# Varying an antibody Fv against a heme-binding protein

The target was a heme-binding protein. The site combined two helical stretches with neighboring loops, placing acidic side chains beside hydrophobic patches.

Target sequence: MTTTGKLLDMAKKMAEAAAAKAIAIDVPMVIVICDASGNMVLFNRMEDSLLASMDIATNKAYTAVALKMGTDQAADLAKESGQLFGIASCDKGRMVVFGGGFPIYEGDKIIGGIGVSGGSVAEDMSVAQAGLDVLK

Starting Fv: VH: QVQLVQSGAEVKKPGASVKVSCKAFGYTFTSGTIHWVRQAPGQGLEWVGWIKPGKGKTRYAQKFQGRVTMTRDTSISTAYMELSRLRSDDTAVYYCARRASILKAELDSWGQGTMVTVSS VL: DIQMTQSPSSVSASVGDRVTIACQASQYLYDGLNWYQQRPGKAPQLLIYAASHLQSGVPSRFSGSGSGTDFTLTINSLQPEDFATYYCQQDDDRTLTFGGGTKLEIK

The two are predicted to dock like this:
Amino acid sequence: MTTTGKLLDMAKKMAEAAAAKAIAIDVPMVIVICDASGNMVLFNRMEDSLLASMDIATNKAYTAVALKMGTDQAADLAKESGQLFGIASCDKGRMVVFGGGFPIYEGDKIIGGIGVSGGSVAEDMSVAQAGLDVLK
Amino acid sequence: QVQLVQSGAEVKKPGASVKVSCKAFGYTFTSGTIHWVRQAPGQGLEWVGWIKPGKGKTRYAQKFQGRVTMTRDTSISTAYMELSRLRSDDTAVYYCARRASILKAELDSWGQGTMVTVSS
Amino acid sequence: DIQMTQSPSSVSASVGDRVTIACQASQYLYDGLNWYQQRPGKAPQLLIYAASHLQSGVPSRFSGSGSGTDFTLTINSLQPEDFATYYCQQDDDRTLTFGGGTKLEIK
């Protein structure tokens, strides 16, 4: 896998596969890919997706990079003993603590994040995974 | 309070059609999905299909393709399931159930069921 | 279609017992698995959604666990009203399928 000058090309392939999965399950999605610094690389909004999903998908991609974990894993941390309960309001409210966001890896290195929003948490994760599977 | 009220029991002969209604109360009918699920006597639950009442889009289980039609009338918040070319193995209780929003996938409200008996 | 294998098909237990019901999916579901309770002659009722979240009004003696392909419903300290049939149901691909059911009977 190439890591420089090719991130957008990779993001387009990932978004296409994720969108195909979203179409197959009939759930309109917003699909976002960001770079390792959390800056947006690609934003793909399917017709009839929820307005709120634009912000949520963007922040899922960001959160995955910012916390270096899936947003489902962040959810587990946010519930544990109440010690990280307030994390959802940190970073100007950009921390999303429910599944549908994942780091994009090259080897052990995070090179970006993907975020998907539009359906149930399981559906969002399934669509995001379809995007990640392009890299296998 | 959310409630789904179904039409009454039907007795039909093989080859006939049946149309079951499901009237929704207590929520915005066009914001969710209505699923139809059947249960033959002494058997488990079997998904028939869904309708999204907002735009009327449908999806049917492959087993029922070509025999089932799901419609709705948004002016009276009512969904319908019509099953044609009935056979004796279509004898079952037919339930409607709702998916409350696109963000949830579970069926959180069920109608009381409509018994459809197909006998010669 | 995703196949749902539910076991056991029936179980006999006493009030106060702990019962565990298993559900296995033919494909990976993440947490896209729901549990329903059906009392004789009644419509099913939602018990647990997203694998482990209790529906409002469901007693805490019920719990769900698992993810992916293997899921479990646990009932701690059975009560008389818990004798019913239990169904798992996948909702991941919008072409819903149910497990075959587990009938829980009084011993």

The prefixes H: and L: mark the binder's heavy and light chains, and unprefixed residues belong to the target. Numbering is sequential along each chain. All structures and binding outcomes were computed, and none was tested experimentally.

At the start, CDR-H2 lysines paired with D26 and D48, CDR-H3 reached V27, L50 and E123, and L:Y30 lay against a helix. Each design was made from, and compared with, the best so far, called the template.

## CDR-H3 and CDR-H2

The H:L103F design's predicted affinity decreased sharply. Phenylalanine still rested against L50, as leucine had, but neighboring H:I102 lost its contact with V27. The larger ring may have displaced the loop tip.

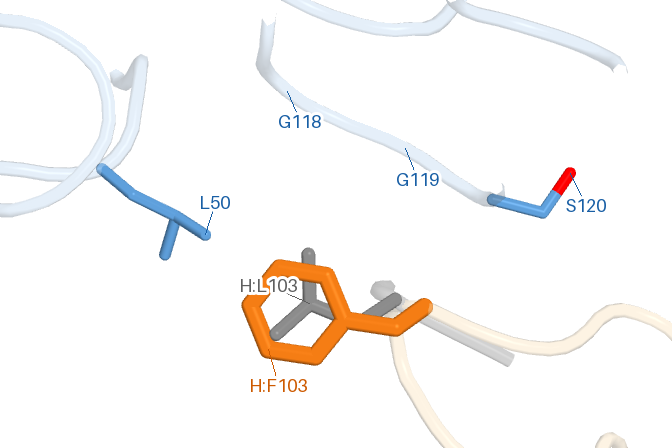
H:L103F near L50 and G118–S120, with the old side chain gray, the new one orange and target residues blue. Throughout, dashed lines are the polar contacts of just the one model drawn; the text counts only contacts that most of the models share.

Following H:R59E, the modelled complex showed impaired binding. Arginine had hydrogen-bonded to the A24 backbone, whereas glutamate made no lasting contact. L:R94 gained contacts with I23, A24 and I25, apparently without compensating. Adding negative charge near D26 was a plausible cost.

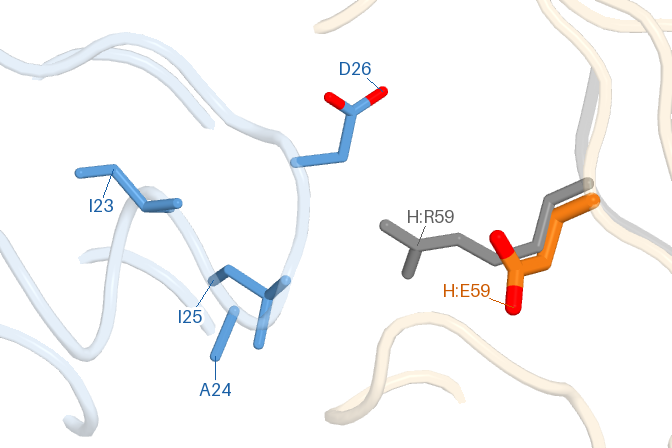
H:R59E beside target residues I23–D26.

One would expect the design with H:I102V and H:L103Y to bind far more weakly than the template. The original pair had covered V27 and L50, and the new design could not be placed reliably. Shortening one side chain while enlarging the other may have spoiled the fit.

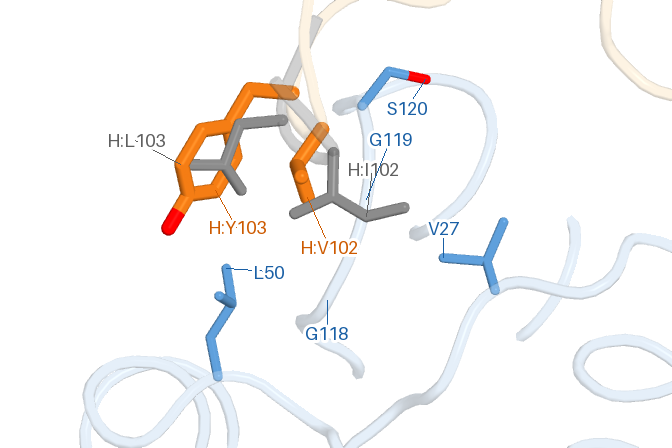
H:I102V and H:L103Y near V27, L50 and G118–S120.

## CDR-L1 and the facing helix

In this binder, L:Y30I greatly reduced predicted binding. Tyrosine had spread across M125, S126 and Q129, while isoleucine yielded no dependable binding arrangement. A shorter, branched side chain probably could not replace the ring's broad face.

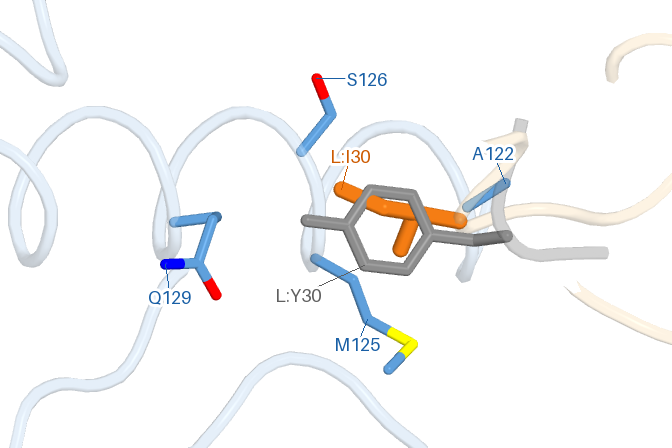
L:Y30I, overlaid on the template's pose, beside A122, M125, S126 and Q129.

The L:D31F design looked like a much worse binder than the template in the prediction. Aspartate had only grazed V121 and A122, and with phenylalanine the Fv's position became uncertain. There may have been too little room for a ring, despite those hydrophobic neighbors.

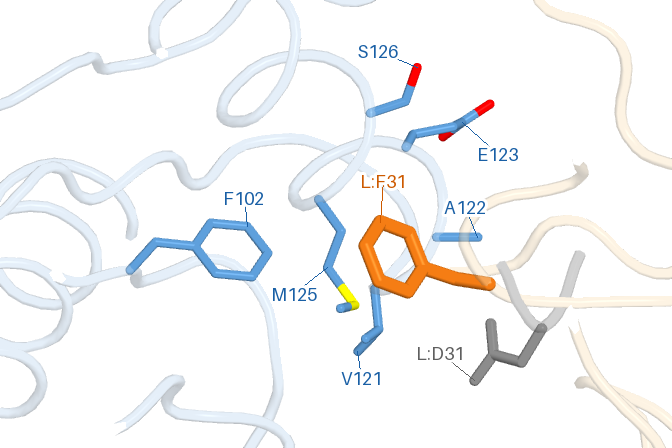
L:D31F, overlaid on the template's pose, near V121, A122 and M125.

## The heavy-chain loops and their surroundings

The computed effect of H:L103F with L:Q55H on binding was strongly detrimental. H:L103 had touched L50, L:Q55 had no persistent target contact, and the mutated complex had no trustworthy geometry. Since H:L103F had been costly alone, it could account for this result.

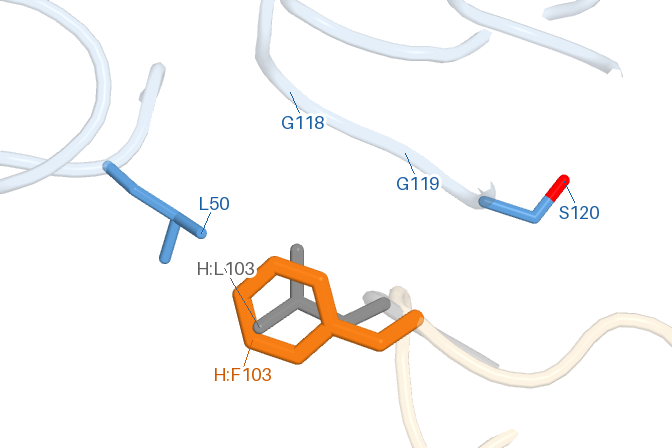
H:L103F beside L50 and G118–S120.

With H:K52H and L:R94Y, predicted affinity fell steeply. H:K52 had held D26 through a salt bridge and a backbone hydrogen bond, while L:R94 had lacked a steady partner. No reliable complex emerged. Histidine, shorter and mostly neutral, was probably a poor substitute for lysine, but neither mutation was tested alone.

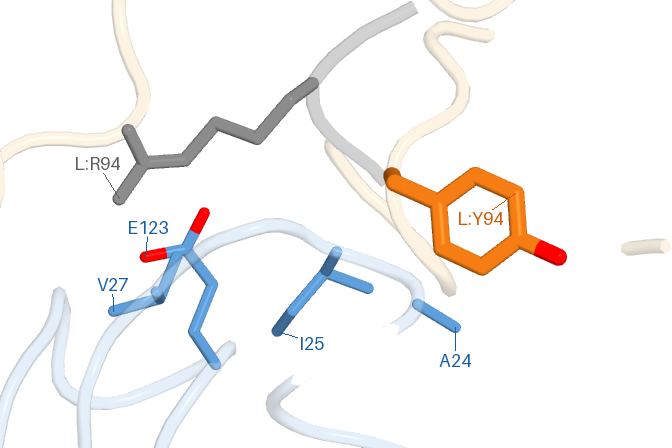
L:R94Y near A24, I25, V27 and E123.

Following H:R99Q and H:A105P, the complex showed severely impaired binding in the model. H:R99 had formed a salt bridge with E123, and H:A105 had brushed S120. The new contacts could not be determined. Glutamine removed a charge and proline may have bent the loop, so either could have contributed.

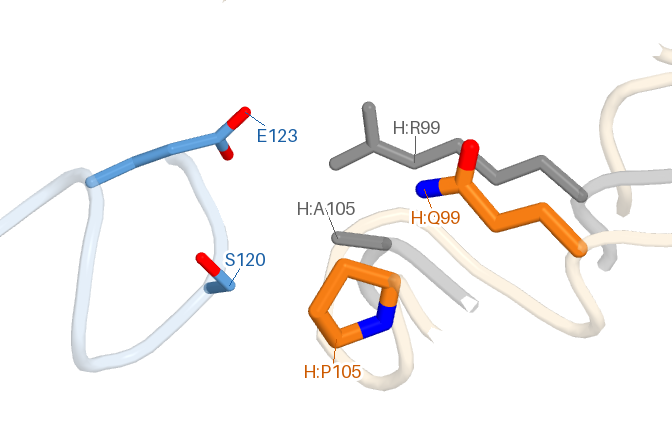
H:R99Q and H:A105P near S120 and E123.

The design with H:W50K and H:K52E was expected to bind more weakly than the template. Where tryptophan had skimmed D26, H:K50 formed a salt bridge, but H:E52 replaced an existing bridge with a like charge. H:K57 also stopped packing against D26, and H:R59 lost its bond to A24. Repulsion plausibly outweighed the new pairing.

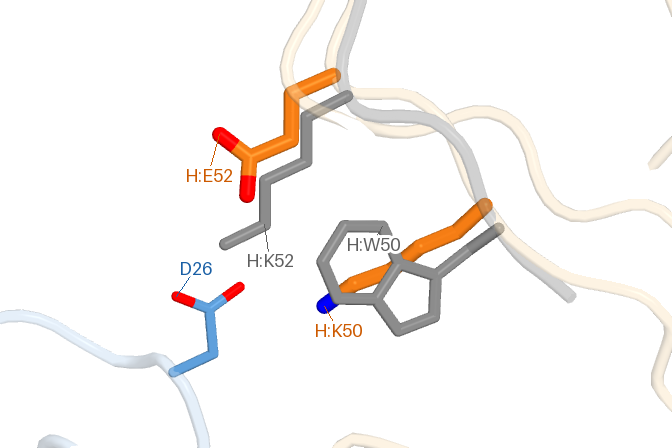
H:W50K and H:K52E around D26.

## CDR-L3 and neighboring CDR-H2

In this binder, L:D92V boosted predicted binding, and the design became the template. Valine, like aspartate, made only glancing contact with I25, A122, E123 and S126, while L:R94 gained packing against V27. Removing a negative charge near E123 may have helped, as a residue can matter without making firm contact.

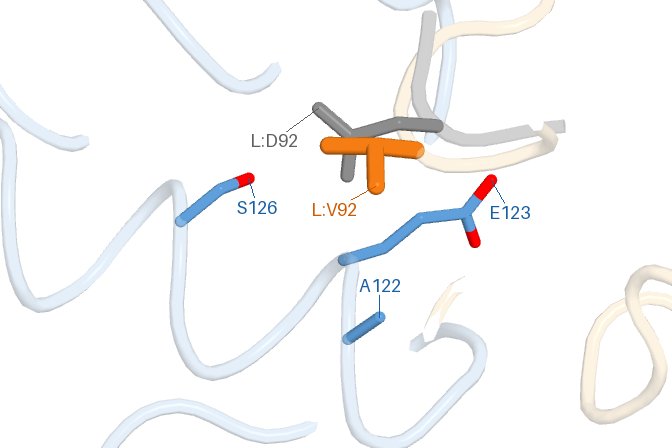
L:D92V beside A122, E123 and S126.

The design with H:R59T and L:L29I looked like a better binder in the prediction, and both mutations were carried forward. Threonine gave up the hydrogen bond to A24, and L:I29 stayed in light contact with A122. L:R94 left V27 and E123 for D26, and H:L103 lost contact with G119. These changes did not clearly explain the gain, though they suggested that the H:R59 bond was dispensable.

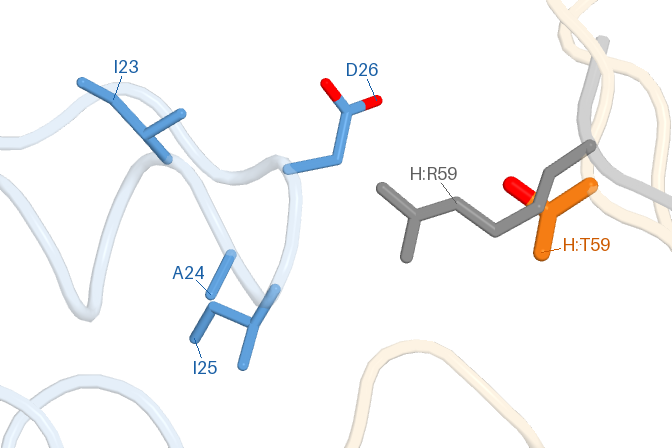
H:R59T beside target residues I23–D26.

The predicted effect of H:K55R with H:K57Y on binding was detrimental, so the template was kept. Arginine preserved the salt bridge to D48, but tyrosine lost both the packing and the salt bridge that H:K57 had made with D26. That loss was the likelier cause.

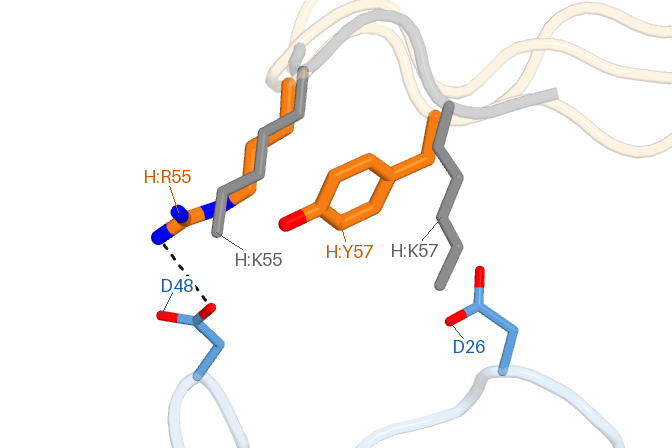
H:K55R and H:K57Y near D26 and D48.

## The packing surfaces of CDR-H3 and CDR-L1

With H:L103Q and L:Y30F, computed affinity decreased. Glutamine still met L50, though it offered a polar group to a hydrophobic partner. Phenylalanine kept M125 and S126 but touched Q129 instead of A122. Either the added polarity or the missing tyrosine hydroxyl could have mattered.

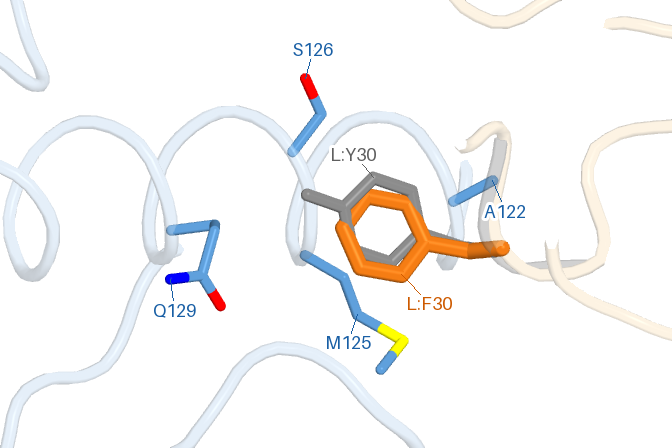
L:Y30F beside A122, M125, S126 and Q129.

Following H:L103I and L:Y30T, the modelled complex showed weaker binding. H:I103 lay against G119 instead of L50, and H:I102 lost V27. Threonine kept M125 and S126 and hydrogen-bonded to the A122 backbone, while L:Y28 reached Q129 and L:V92 reached A122. These gains apparently could not offset losing the ring and the CDR-H3 packing.

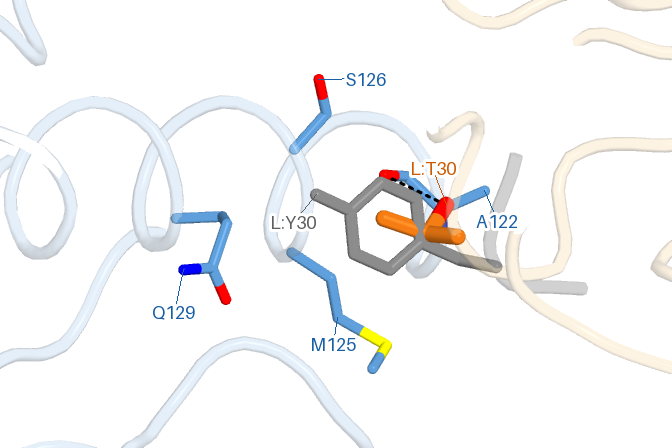
L:Y30T beside A122, M125, S126 and Q129.

One would expect the design with H:L103Y and H:A105K to bind much more weakly than the template. Leucine had contacted L50 and alanine had grazed S120, but their replacements left the binding mode unresolved. Two larger side chains may have crowded this surface.

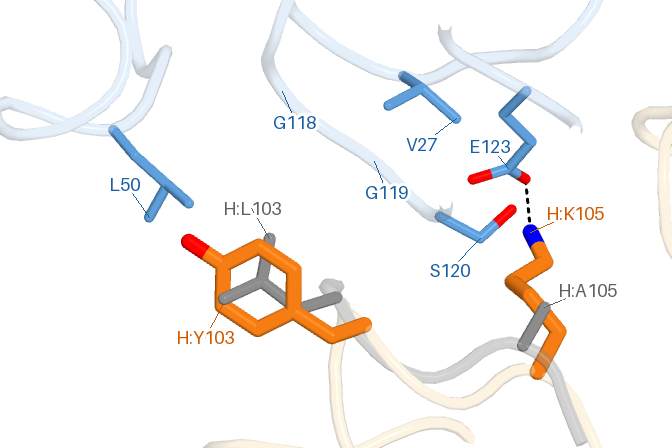
H:L103Y and H:A105K near L50, G118–S120 and E123.

In this binder, H:R99S with H:I102Y strongly reduced predicted binding. The template had used these positions to pair with E123 and cover V27 and L50, and the design found no convincing placement. Lost charge, added bulk or both may have been responsible.

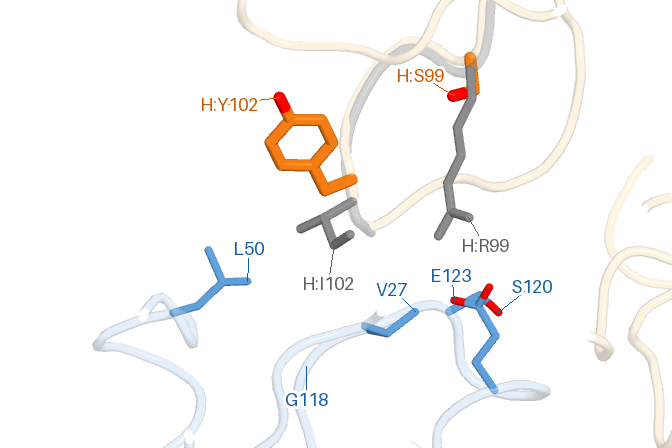
H:R99S and H:I102Y near V27, L50, S120 and E123.

The design with L:D31G and L:L96T looked like a better binder in the model and became the template. Glycine grazed only A122, where aspartate had also brushed V121, and neither L:L96 nor L:T96 made steady target contact. L:V92 now packed against A122. Removing the aspartate side chain may have let the light chain settle closer, although the two mutations were not separated.

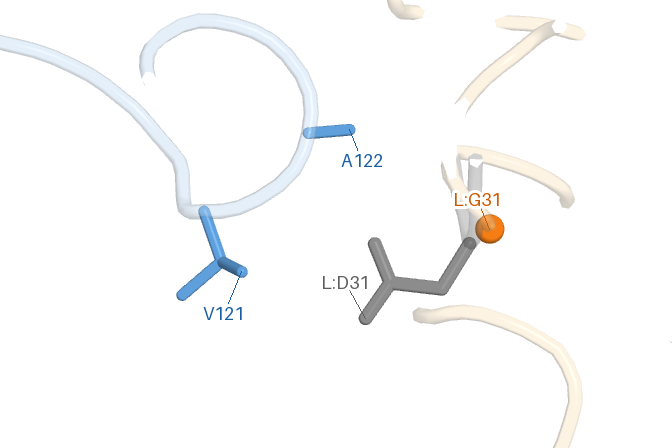
L:D31G beside V121 and A122.

## The whole interface

The best design carried H:R59T, L:L29I, L:D31G, L:D92V and L:L96T. It was predicted to bind far better than the start, with a confidently modelled interface.

Final Fv: VH: QVQLVQSGAEVKKPGASVKVSCKAFGYTFTSGTIHWVRQAPGQGLEWVGWIKPGKGKTTYAQKFQGRVTMTRDTSISTAYMELSRLRSDDTAVYYCARRASILKAELDSWGQGTMVTVSS VL: DIQMTQSPSSVSASVGDRVTIACQASQYIYGGLNWYQQRPGKAPQLLIYAASHLQSGVPSRFSGSGSGTDFTLTINSLQPEDFATYYCQQDVDRTTTFGGGTKLEIK

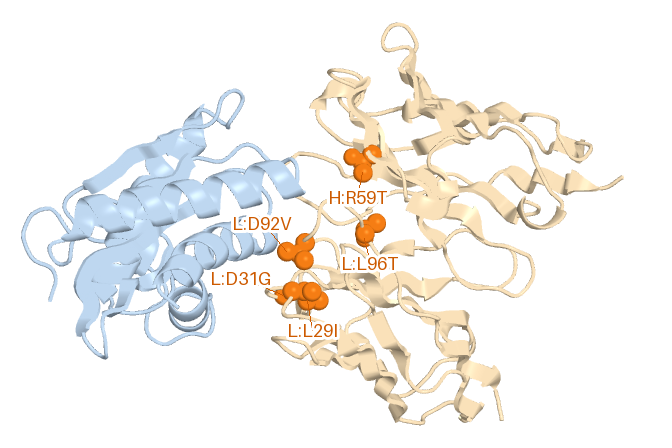
The final complex, with the target pale blue, the binder pale orange and side chains that differ from the start as orange spheres.

The predictions favored positive side chains facing the target's acids: H:K52 and H:K57 at D26, H:K55 at D48, and H:R99 at E123. In the final model, H:W50 also rested against D26, and L:D93 paired with K21. L:R94 hydrogen-bonded to the I23 and A24 backbones while lying along I25 and D26.

For packing, they favored aliphatic H:I102 against V27 and L50, with its backbone bonded to S120, leucine at H:103 against L50, and tyrosine at L:30 along the helix from A122 to Q129. Small, uncharged residues suited the area near A122, with direct evidence for L:V92 and only paired evidence for L:G31.

The predictions argued against aromatic rings at the CDR-H3 tip or L:31, acidic residues near D26 or E123, and giving up the lysine salt bridges to D26.